Mutating a minibinder against dihydroneopterin aldolase

The starting design is a 64-residue minibinder that lays its second and third helices against 7,8-dihydroneopterin aldolase from Microbacteriaceae. All structures and effects here come from comparing computed models of the complex, not from measurements.

Target sequence: MPSRPGPAAHPALPQPQLDVIHIHRLHVRGFHGVHDHERAEGQDFYIDADVWIDTRAAAASDDVADTLHYGHLMIALADIAGGEPVDLLETLAERLAAVTLAFAGPQAVRITVHKPQAPVNLDFEDVTVSILRFRPDDDGPVSTATGVGTPDQDARVGDPEAHGDDRNGEPT

Starting binder sequence: MSEPLSELKRELLEAAEDRYGEPSPAYVENLERFFDNLPEGTSEKFVRHAARALERIYELSREQ

Predicted complex (target, then binder):
């Protein structure tokens, strides 16, 4: 009697073939915001990234070419977040996610942007926006380098929960 | 992808070809993925900046 696939993954859970590379609180000085003083003076932003990728091939080869070079990713993220200002953290997060998914390997990314100096006249420690994005299902010109055992499908990755965000550029 | 973004992608690939002769397949693939993930209405200025950042990453990989 034919087998069924092994129980490598529970049907209600994300595919267990993906691992996570986490970048924690990459610090960038940026000029994002809707207020003139934010654009003129800048403030500190911090970026977290969770990148879903299958690391097994790289672990076997011990070759950086088979995984995400997180140092290069961090340089690209810092360059974007320290560059052209935007009004909304949501816009910045989208842009950071798009750059991350341009790398070969990543199947999904969660970007969190921290703005602890948001100009709100209240006592608080931090304000964040977090988004989750998946690699689209088209092949692109050459997609042979991904190394994922099963080519992705968009899954609705089960568990990084997008947090609600309470954006509040209160003003002045 | 919109017509203005398709034209910009073509321009960026052509500029890389002028700079290096043949842009590497890795850079071309990264740029294609980048464009596939862009929201409509994304700033052309940002797209140019991001494309140059991706190219720089490829150059760093070659120097290693």
């Amino acid at each position: 009697m034919p087998s069924r696939p092994g129980p490598a993954a529970h049907p209600a859970l994300p595919q267990p073939q993906l691992d996570v590379i986490h970048i924690h609180r990459l610090h960038v000085r940026g000029f994002h915001g809707v207020h003139d003083h934010e654009r003129a003076e800048g403030q500190d932003f911090y970026i977290d990234a969770d990148v879903w990728i299958d690391t097994r091939a790289a672990a076997a080869s011990d070759d950086v070419a088979d995984t995400l070079h997180y140092g290069h990713l961090m340089i690209a993220l810092a360059d974007i977040a320290g560059g052209e200002p935007v009004d909304l953290l949501e816009t910045l997060a989208e842009r950071l996610a798009a750059v991350t998914l341009a790398f070969a390997g990543p199947q999904a990314v969660r970007i969190t942007v921290h703005k602890p100096q948001a100009p709100v006249n209240l006592d608080f420690e931090d304000v964040t926006v977090s988004i989750l994005r998946f690699r689209p299902d088209d092949d692109g010109p050459v997609s042979t380098a991904t190394g994922v055992g099963t080519p992705d499908q968009d899954a609705r990755v089960g568990d990084p929960e997008a947090h609600g965000d309470d954006r509040n550029g209160e003003p002045t | 992808m919109s017509e203005p973004l398709s034209e910009l992608k073509r321009e960026l690939l052509e500029a890389a070809e002028d700079r290096y002769g043949e842009p590497s397949p890795a850079y071309v693939e990264n740029l294609e993925r980048f464009f596939d993930n862009l929201p409509e209405g994304t700033s052309e200025k940002f797209v140019r900046h991001a494309a140059r950042a991706l190219e720089r990453i490829y150059e760093l990989s070659r120097e290693q």

On binder helix 2, Arg33 hydrogen-bonds to the backbone of target Ala102, and Phe34 rests on target Ala98 and Val99. On helix 3, Phe46 meets target Ile80 and Arg95, His49 hydrogen-bonds to target Asp79, and Ile57 and Leu60 reach target His72. Throughout, residues numbered up to 64 are the binder's and higher numbers are the target's. Each candidate is made from, and compared with, the parent sequence, the best design so far.

Leu54 on helix 3 touches target Ala102. What does Leu54Asn do? It is predicted to be strongly deleterious, with no reliable binding arrangement. A polar amide probably suits this nonpolar contact poorly.

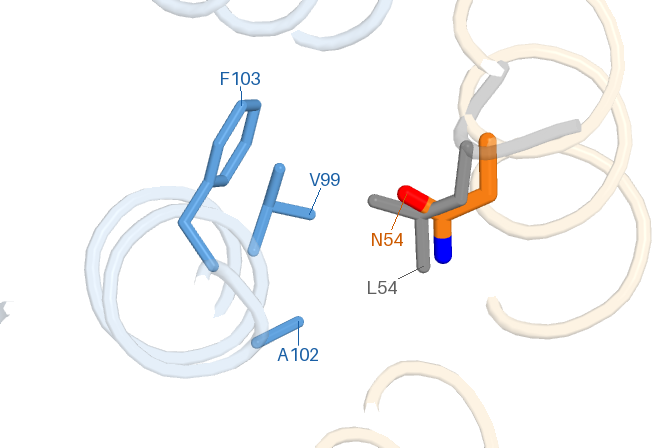
Leu54Asn near target Val99, Ala102 and Phe103, with the old side chain gray, the new one orange and target residues blue. Here and below, any dashes link polar atoms that lie close in one sampled model; a bond that most other predictions lack is treated as absent in the text.

Besides making its hydrogen bond, Arg33 lies against target Ala102 and Ala104. How does Arg33His fare? The prediction is strongly deleterious, and the binder's placement becomes uncertain. Histidine may be too short to reach the target backbone.

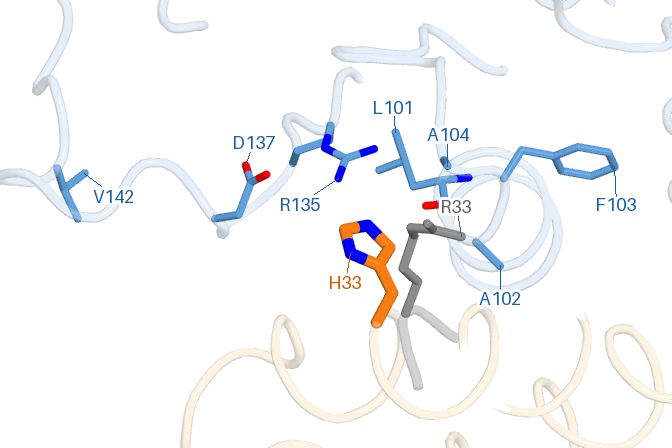
Arg33His near target Ala102, Phe103, Ala104 and Arg135.

What about Arg33Met + Phe34Tyr + Arg56Phe, which changes both of those helix 2 contacts and a helix 3 residue grazing target Ile75? This too is predicted to be strongly deleterious, with no dependable fit. Methionine cannot make arginine's hydrogen bond, though any of the three mutations could contribute.

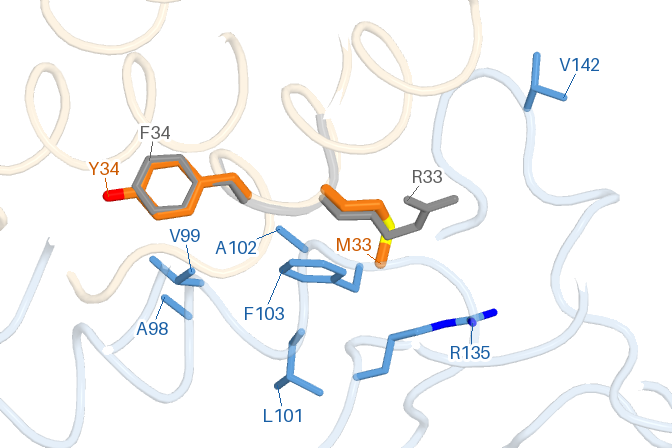
Arg33Met and Phe34Tyr near target Ala98, Val99 and Ala102.

Glu29 has no lasting target contact, Phe34 covers Ala98 and Val99, and Ile57 touches His72, Ile75 and Phe103. What follows from Glu29Arg + Phe34Trp + Ile57Val? The candidate is predicted to be deleterious. Its contacts cannot be trusted, but tryptophan may crowd one site while valine underfills another.

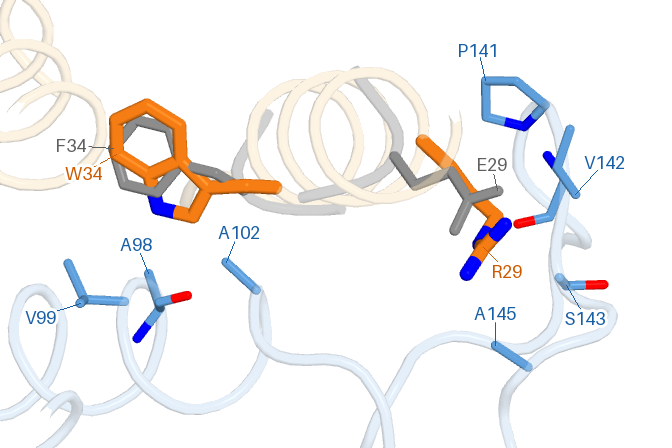
Phe34Trp and Glu29Arg with target Ala98, Val99, Ala102 and Val142.

Glu40, in the loop between helices 2 and 3, has no steady target partner. Does Glu40Asp matter? It is predicted to be beneficial and enters the parent sequence. Asp40 also lacks a partner, but the binder shifts. Lys45 gains a salt bridge to target Glu84, Arg33 reaches Phe103 and His49 reaches Gly83, while Asn30, Phe46 and Ile57 give up contacts. The shorter side chain may act indirectly, through loop shape.

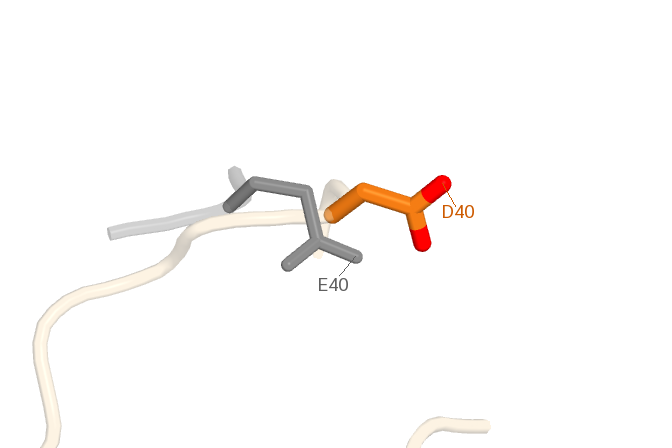
Glu40Asp, with no target residue close enough to draw.

Phe34 now touches target Ala98 and Ala102, Ala50 grazes Ile80 and Val99, and Leu54 meets Ala102. How does Phe34Ile + Ala50Asp + Leu54Val compare? It is predicted to be strongly deleterious, yielding no credible complex. Shrinking two hydrophobic side chains and placing a charge beside nonpolar residues are both plausible costs.

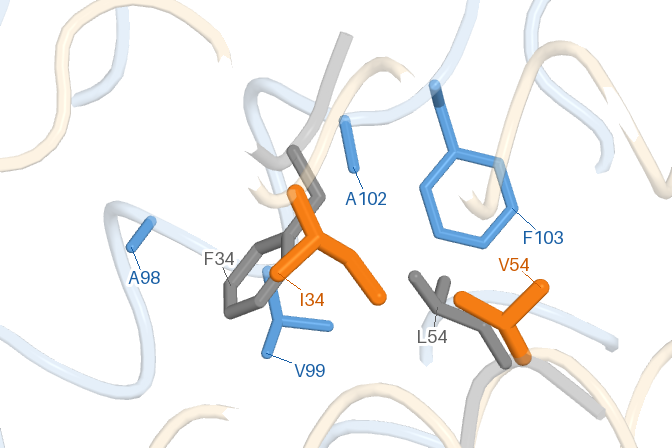
Phe34Ile and Leu54Val near target Ala98, Val99, Ala102 and Phe103.

Arg33 still bonds to target Ala102 but sits near the like charge of Arg135. What does Arg33Tyr bring? A strongly deleterious effect is predicted, without a clear placement. Arginine's reach and hydrogen bonding seem to outweigh any repulsion.

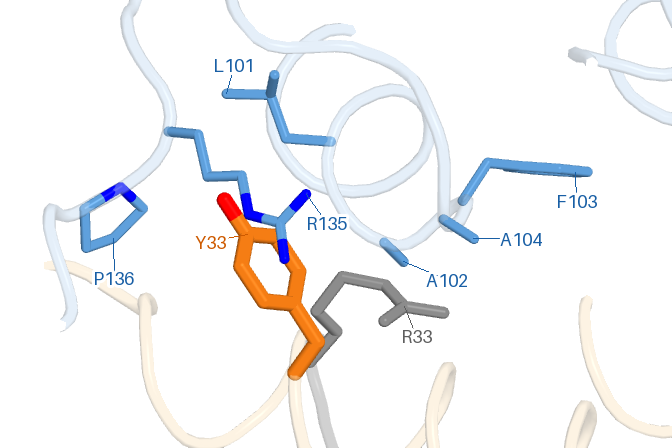
Arg33Tyr near target Ala102, Phe103, Ala104 and Arg135.

What happens with Phe34Tyr alone, on the ring facing target Ala98 and Ala102? It is predicted to be deleterious. Tyrosine touches Ala98 and Val99, and Ile57 loses target Ile75. The added hydroxyl probably fits this nonpolar patch less well.

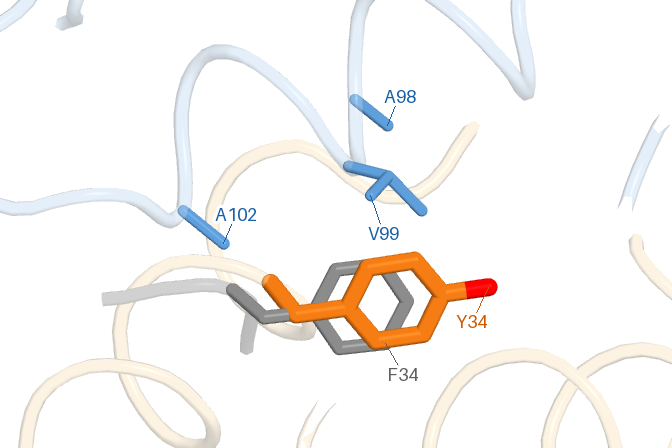
Phe34Tyr beside target Ala98, Val99 and Ala102.

Arg33 and Leu54 both meet target Ala102, while Ile57 touches His72, Ile75 and Ala76. What is the effect of Arg33Lys + Leu54Ile + Ile57Val? The set is predicted to be strongly deleterious, leaving the fit unresolved. Charge and hydrophobic character are preserved, so shape likely matters at one or more of these positions.

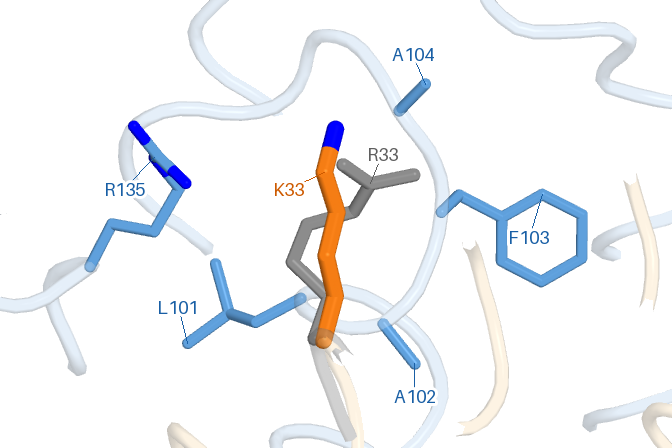
Arg33Lys near target Ala102, Phe103, Ala104 and Arg135.

Ala53 on helix 3 nestles against target Ala76, Asp79 and Ile80. How does Ala53Asn fare? It is predicted to be strongly deleterious, and no reliable arrangement emerges. The amide may be buried without suitable hydrogen-bond partners.

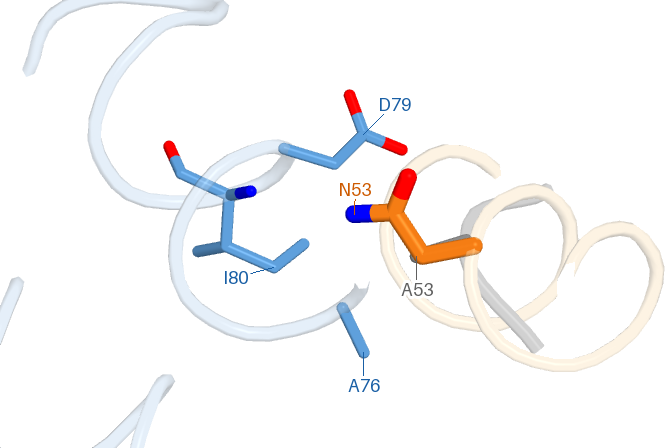
Ala53Asn beside target Ala76, Asp79 and Ile80.

What if Phe34Met replaces the ring on target Ala98 and Ala102 with a flexible chain? The predicted effect is deleterious. Methionine keeps only Ala102, suggesting that the ring's breadth helps cover the patch.

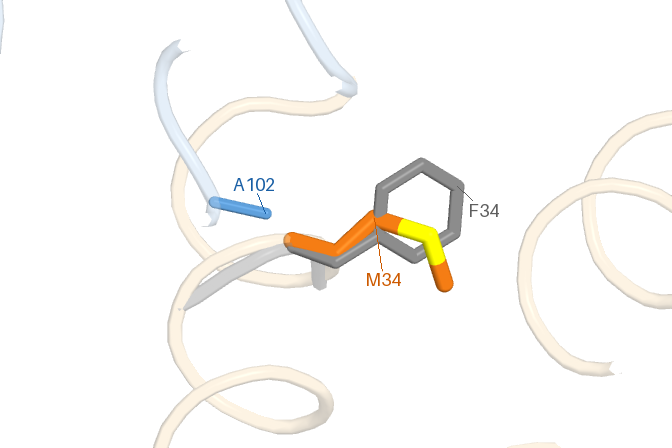
Phe34Met beside target Ala102.

Lys9 on helix 1 has no steady target contact, and Asn30 on helix 2 only brushes Ala102, Phe103 and Ala104. What does Lys9Leu + Asn30Met do? It is predicted to be strongly beneficial and becomes the parent sequence. Met30 settles against Ala102 and Phe103. Asn37 gains Ala98 and Leu60 gains His72, while Arg33, His49 and Leu54 shed contacts. Hydrophobic packing by methionine is the likelier explanation, although the mutations are not tested separately.

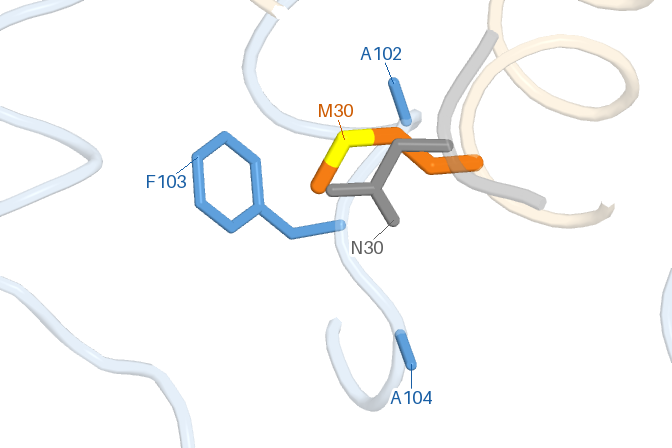
Asn30Met beside target Ala102, Phe103 and Ala104.

Glu32 lacks a target partner, Phe34 spans Ala98, Val99 and Ala102, and loop residue Leu38 skims Ala98. What comes of Glu32Asp + Phe34Leu + Leu38Asn? The prediction is strongly deleterious. Leu34 misses Ala102, Asp32 and Asn38 make no lasting contact, and Leu60 leaves His72. Thinner hydrophobic cover may outweigh the contacts gained elsewhere on helix 3.

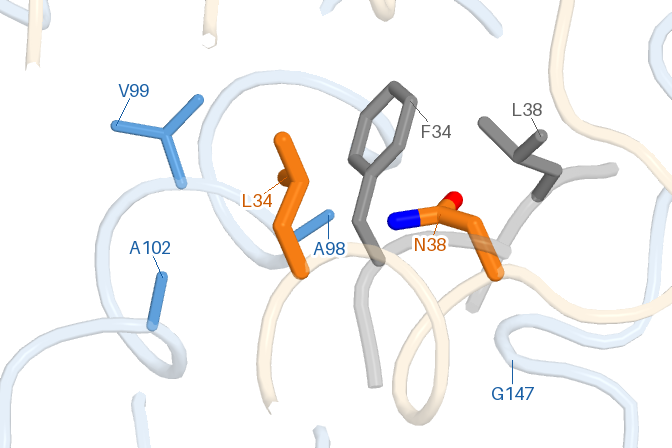
Phe34Leu and Leu38Asn near target Ala98, Val99 and Ala102.

Met30 touches target Ala102 and Phe103, His49 bonds to Asp79 and touches Ile80, and Ala50 grazes Ile80 and Val99. How does Met30Asn + His49Arg + Ala50Val compare? It is predicted to be strongly deleterious, with no trustworthy placement. Losing methionine's packing, disturbing the hydrogen bond or crowding position 50 could each be responsible.

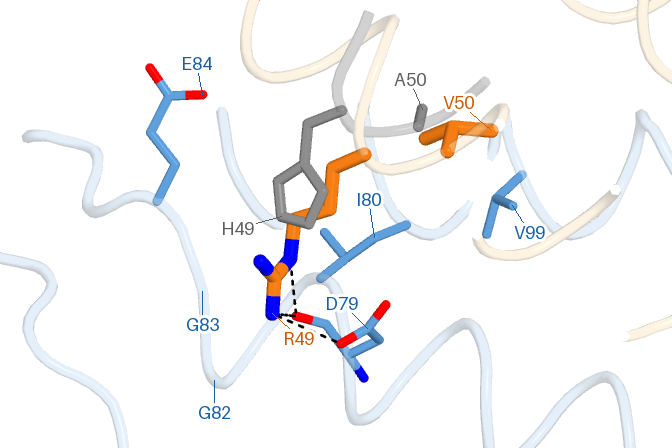
His49Arg and Ala50Val near target Asp79, Ile80, Glu84 and Val99.

Phe46 lies against target Ile80 and Arg95. What does the larger ring of Phe46Trp do? The mutation is predicted to be beneficial and is carried forward. Trp46 keeps only Arg95, but His49 gains Gly83, Arg56 gains Ile75 and Ile57 gains Ala76, as Asn37 loses Ala98 and Leu101. The benefit may lie in how helix 3 sits overall.

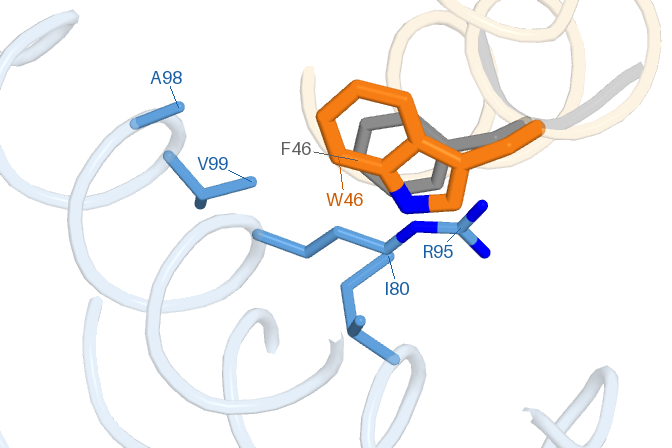
Phe46Trp near target Ile80, Arg95, Ala98 and Val99.

Asp36 on helix 2 has no steady partner, Lys45 pairs with target Glu84, and Ala53 touches Asp79. What follows from Asp36Ala + Lys45Arg + Ala53Val? The candidate is predicted to be beneficial and takes over as the parent sequence. Ala36 brushes Pro136, Arg45 keeps the salt bridge, and Val53 touches Ala76 as well as Asp79. The binder shifts, and Arg33 adds a hydrogen bond to the Phe103 backbone. Valine may supply nonpolar bulk that asparagine could not, but its share is not isolated.

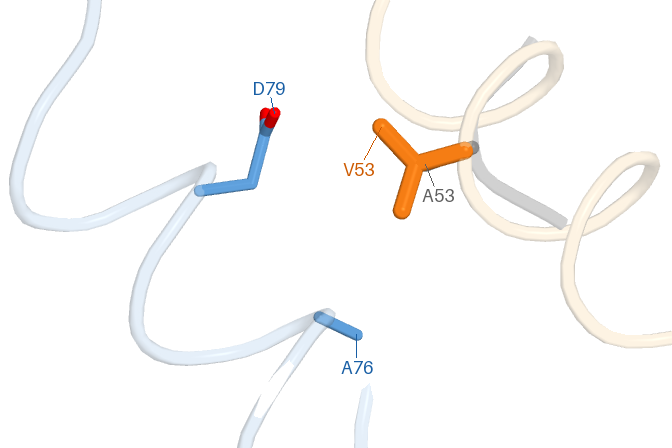
Ala53Val beside target Ala76 and Asp79.

Trp46 now meets target Ile80, Arg95 and Val99, while Tyr58 on helix 3 has no lasting contact. What does Trp46Phe + Tyr58Phe change? It is predicted to be neutral, so the parent sequence stays. The binder shifts, Phe46 retains Ile80 and Arg95, and Phe34 loses Ala102. Either ring at position 46 appears workable here.

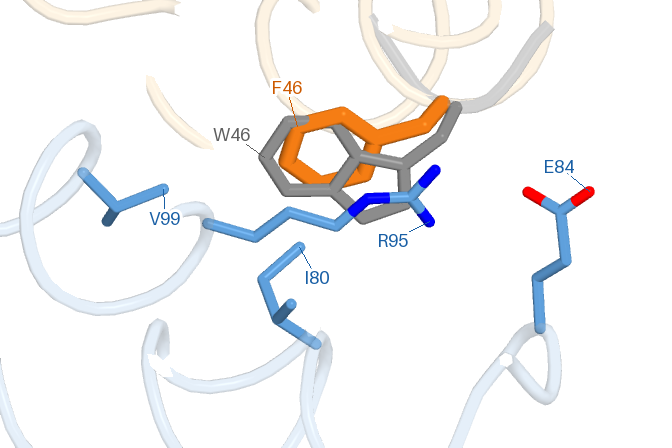
Trp46Phe near target Ile80, Glu84, Arg95 and Val99.

Asn37 on helix 2 touches target Ala98, Leu101 and Pro136, loop residue Thr42 has no steady partner, and Trp46 sits as before. How does Asn37Ala + Thr42Ser + Trp46Phe fare? It is predicted to be beneficial, and all three mutations are kept. With another shift, Ala37 meets Ala98 and Leu101, Phe46 holds Ile80 and Arg95, and Arg45 leans on Glu84. Alanine may suit its nonpolar neighbors better than an amide, though an indirect effect of Ser42 is also possible.

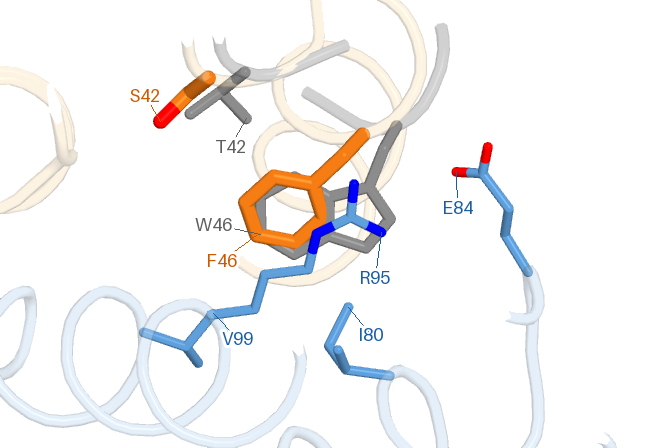
Trp46Phe and Thr42Ser with target Ile80, Glu84, Arg95 and Val99.

Val47 on helix 3 makes no steady target contact. Does Val47Ala matter? The prediction is neutral, and the mutation is not kept. The binder shifts and Leu38 gains target Ala98, but Ala47 stays off the interface, which may explain the tolerance.

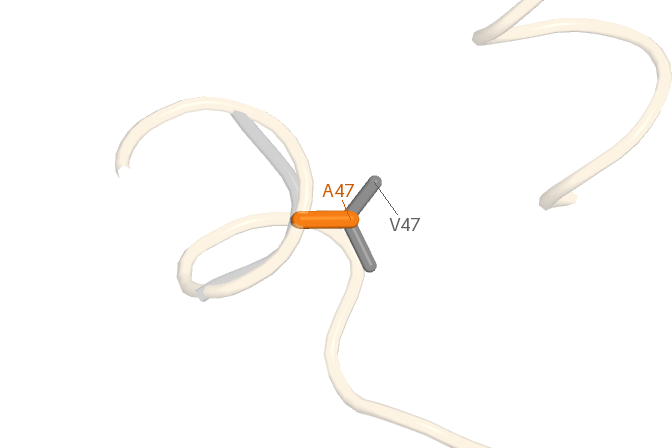
Val47Ala, with no target residue close enough to draw.

The best design overall carries Lys9Leu + Asn30Met + Asp36Ala + Asn37Ala + Glu40Asp + Thr42Ser + Lys45Arg + Ala53Val. Together these mutations are predicted to be strongly beneficial relative to the start, and the interface is modelled with confidence.

Final binder sequence: MSEPLSELLRELLEAAEDRYGEPSPAYVEMLERFFAALPDGSSERFVRHAARVLERIYELSREQ

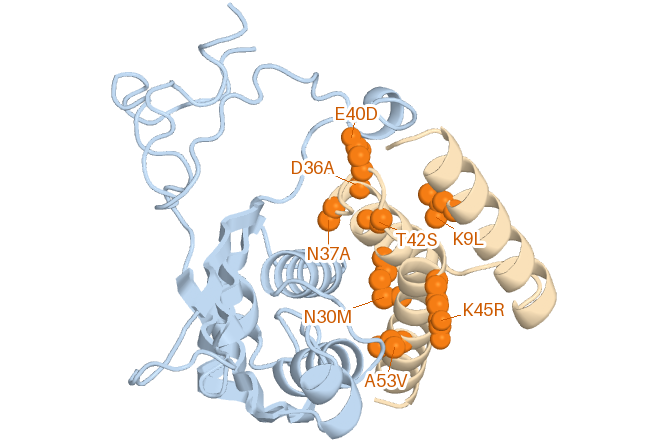
The final complex, with the target pale blue, the binder pale orange and side chains that differ from the start as orange spheres.

For this target, the predictions favor close nonpolar cover of the surface from Ala98 to Phe103, anchored by hydrogen bonds to its backbone. On binder helix 2, that means arginine at 33 and phenylalanine at 34, where every candidate with a replacement fares worse. Methionine at 30 and alanines at 36 and 37 also appear favorable, though only on evidence from combined mutations.

On helix 3, the favored designs have a positive residue at 45 facing target Glu84, an aromatic ring at 46 against Arg95, and histidine at 49 bonded to Asp79. They keep a small nonpolar residue at 53, leucine at 54, and hydrophobic side chains at 57 and 60 against His72. The connecting loop can help without touching the target, as Asp40 suggests. The predictions argue against putting polar amides at 53 or 54, trading away Arg33, or replacing the plain ring of Phe34, even with a close chemical relative.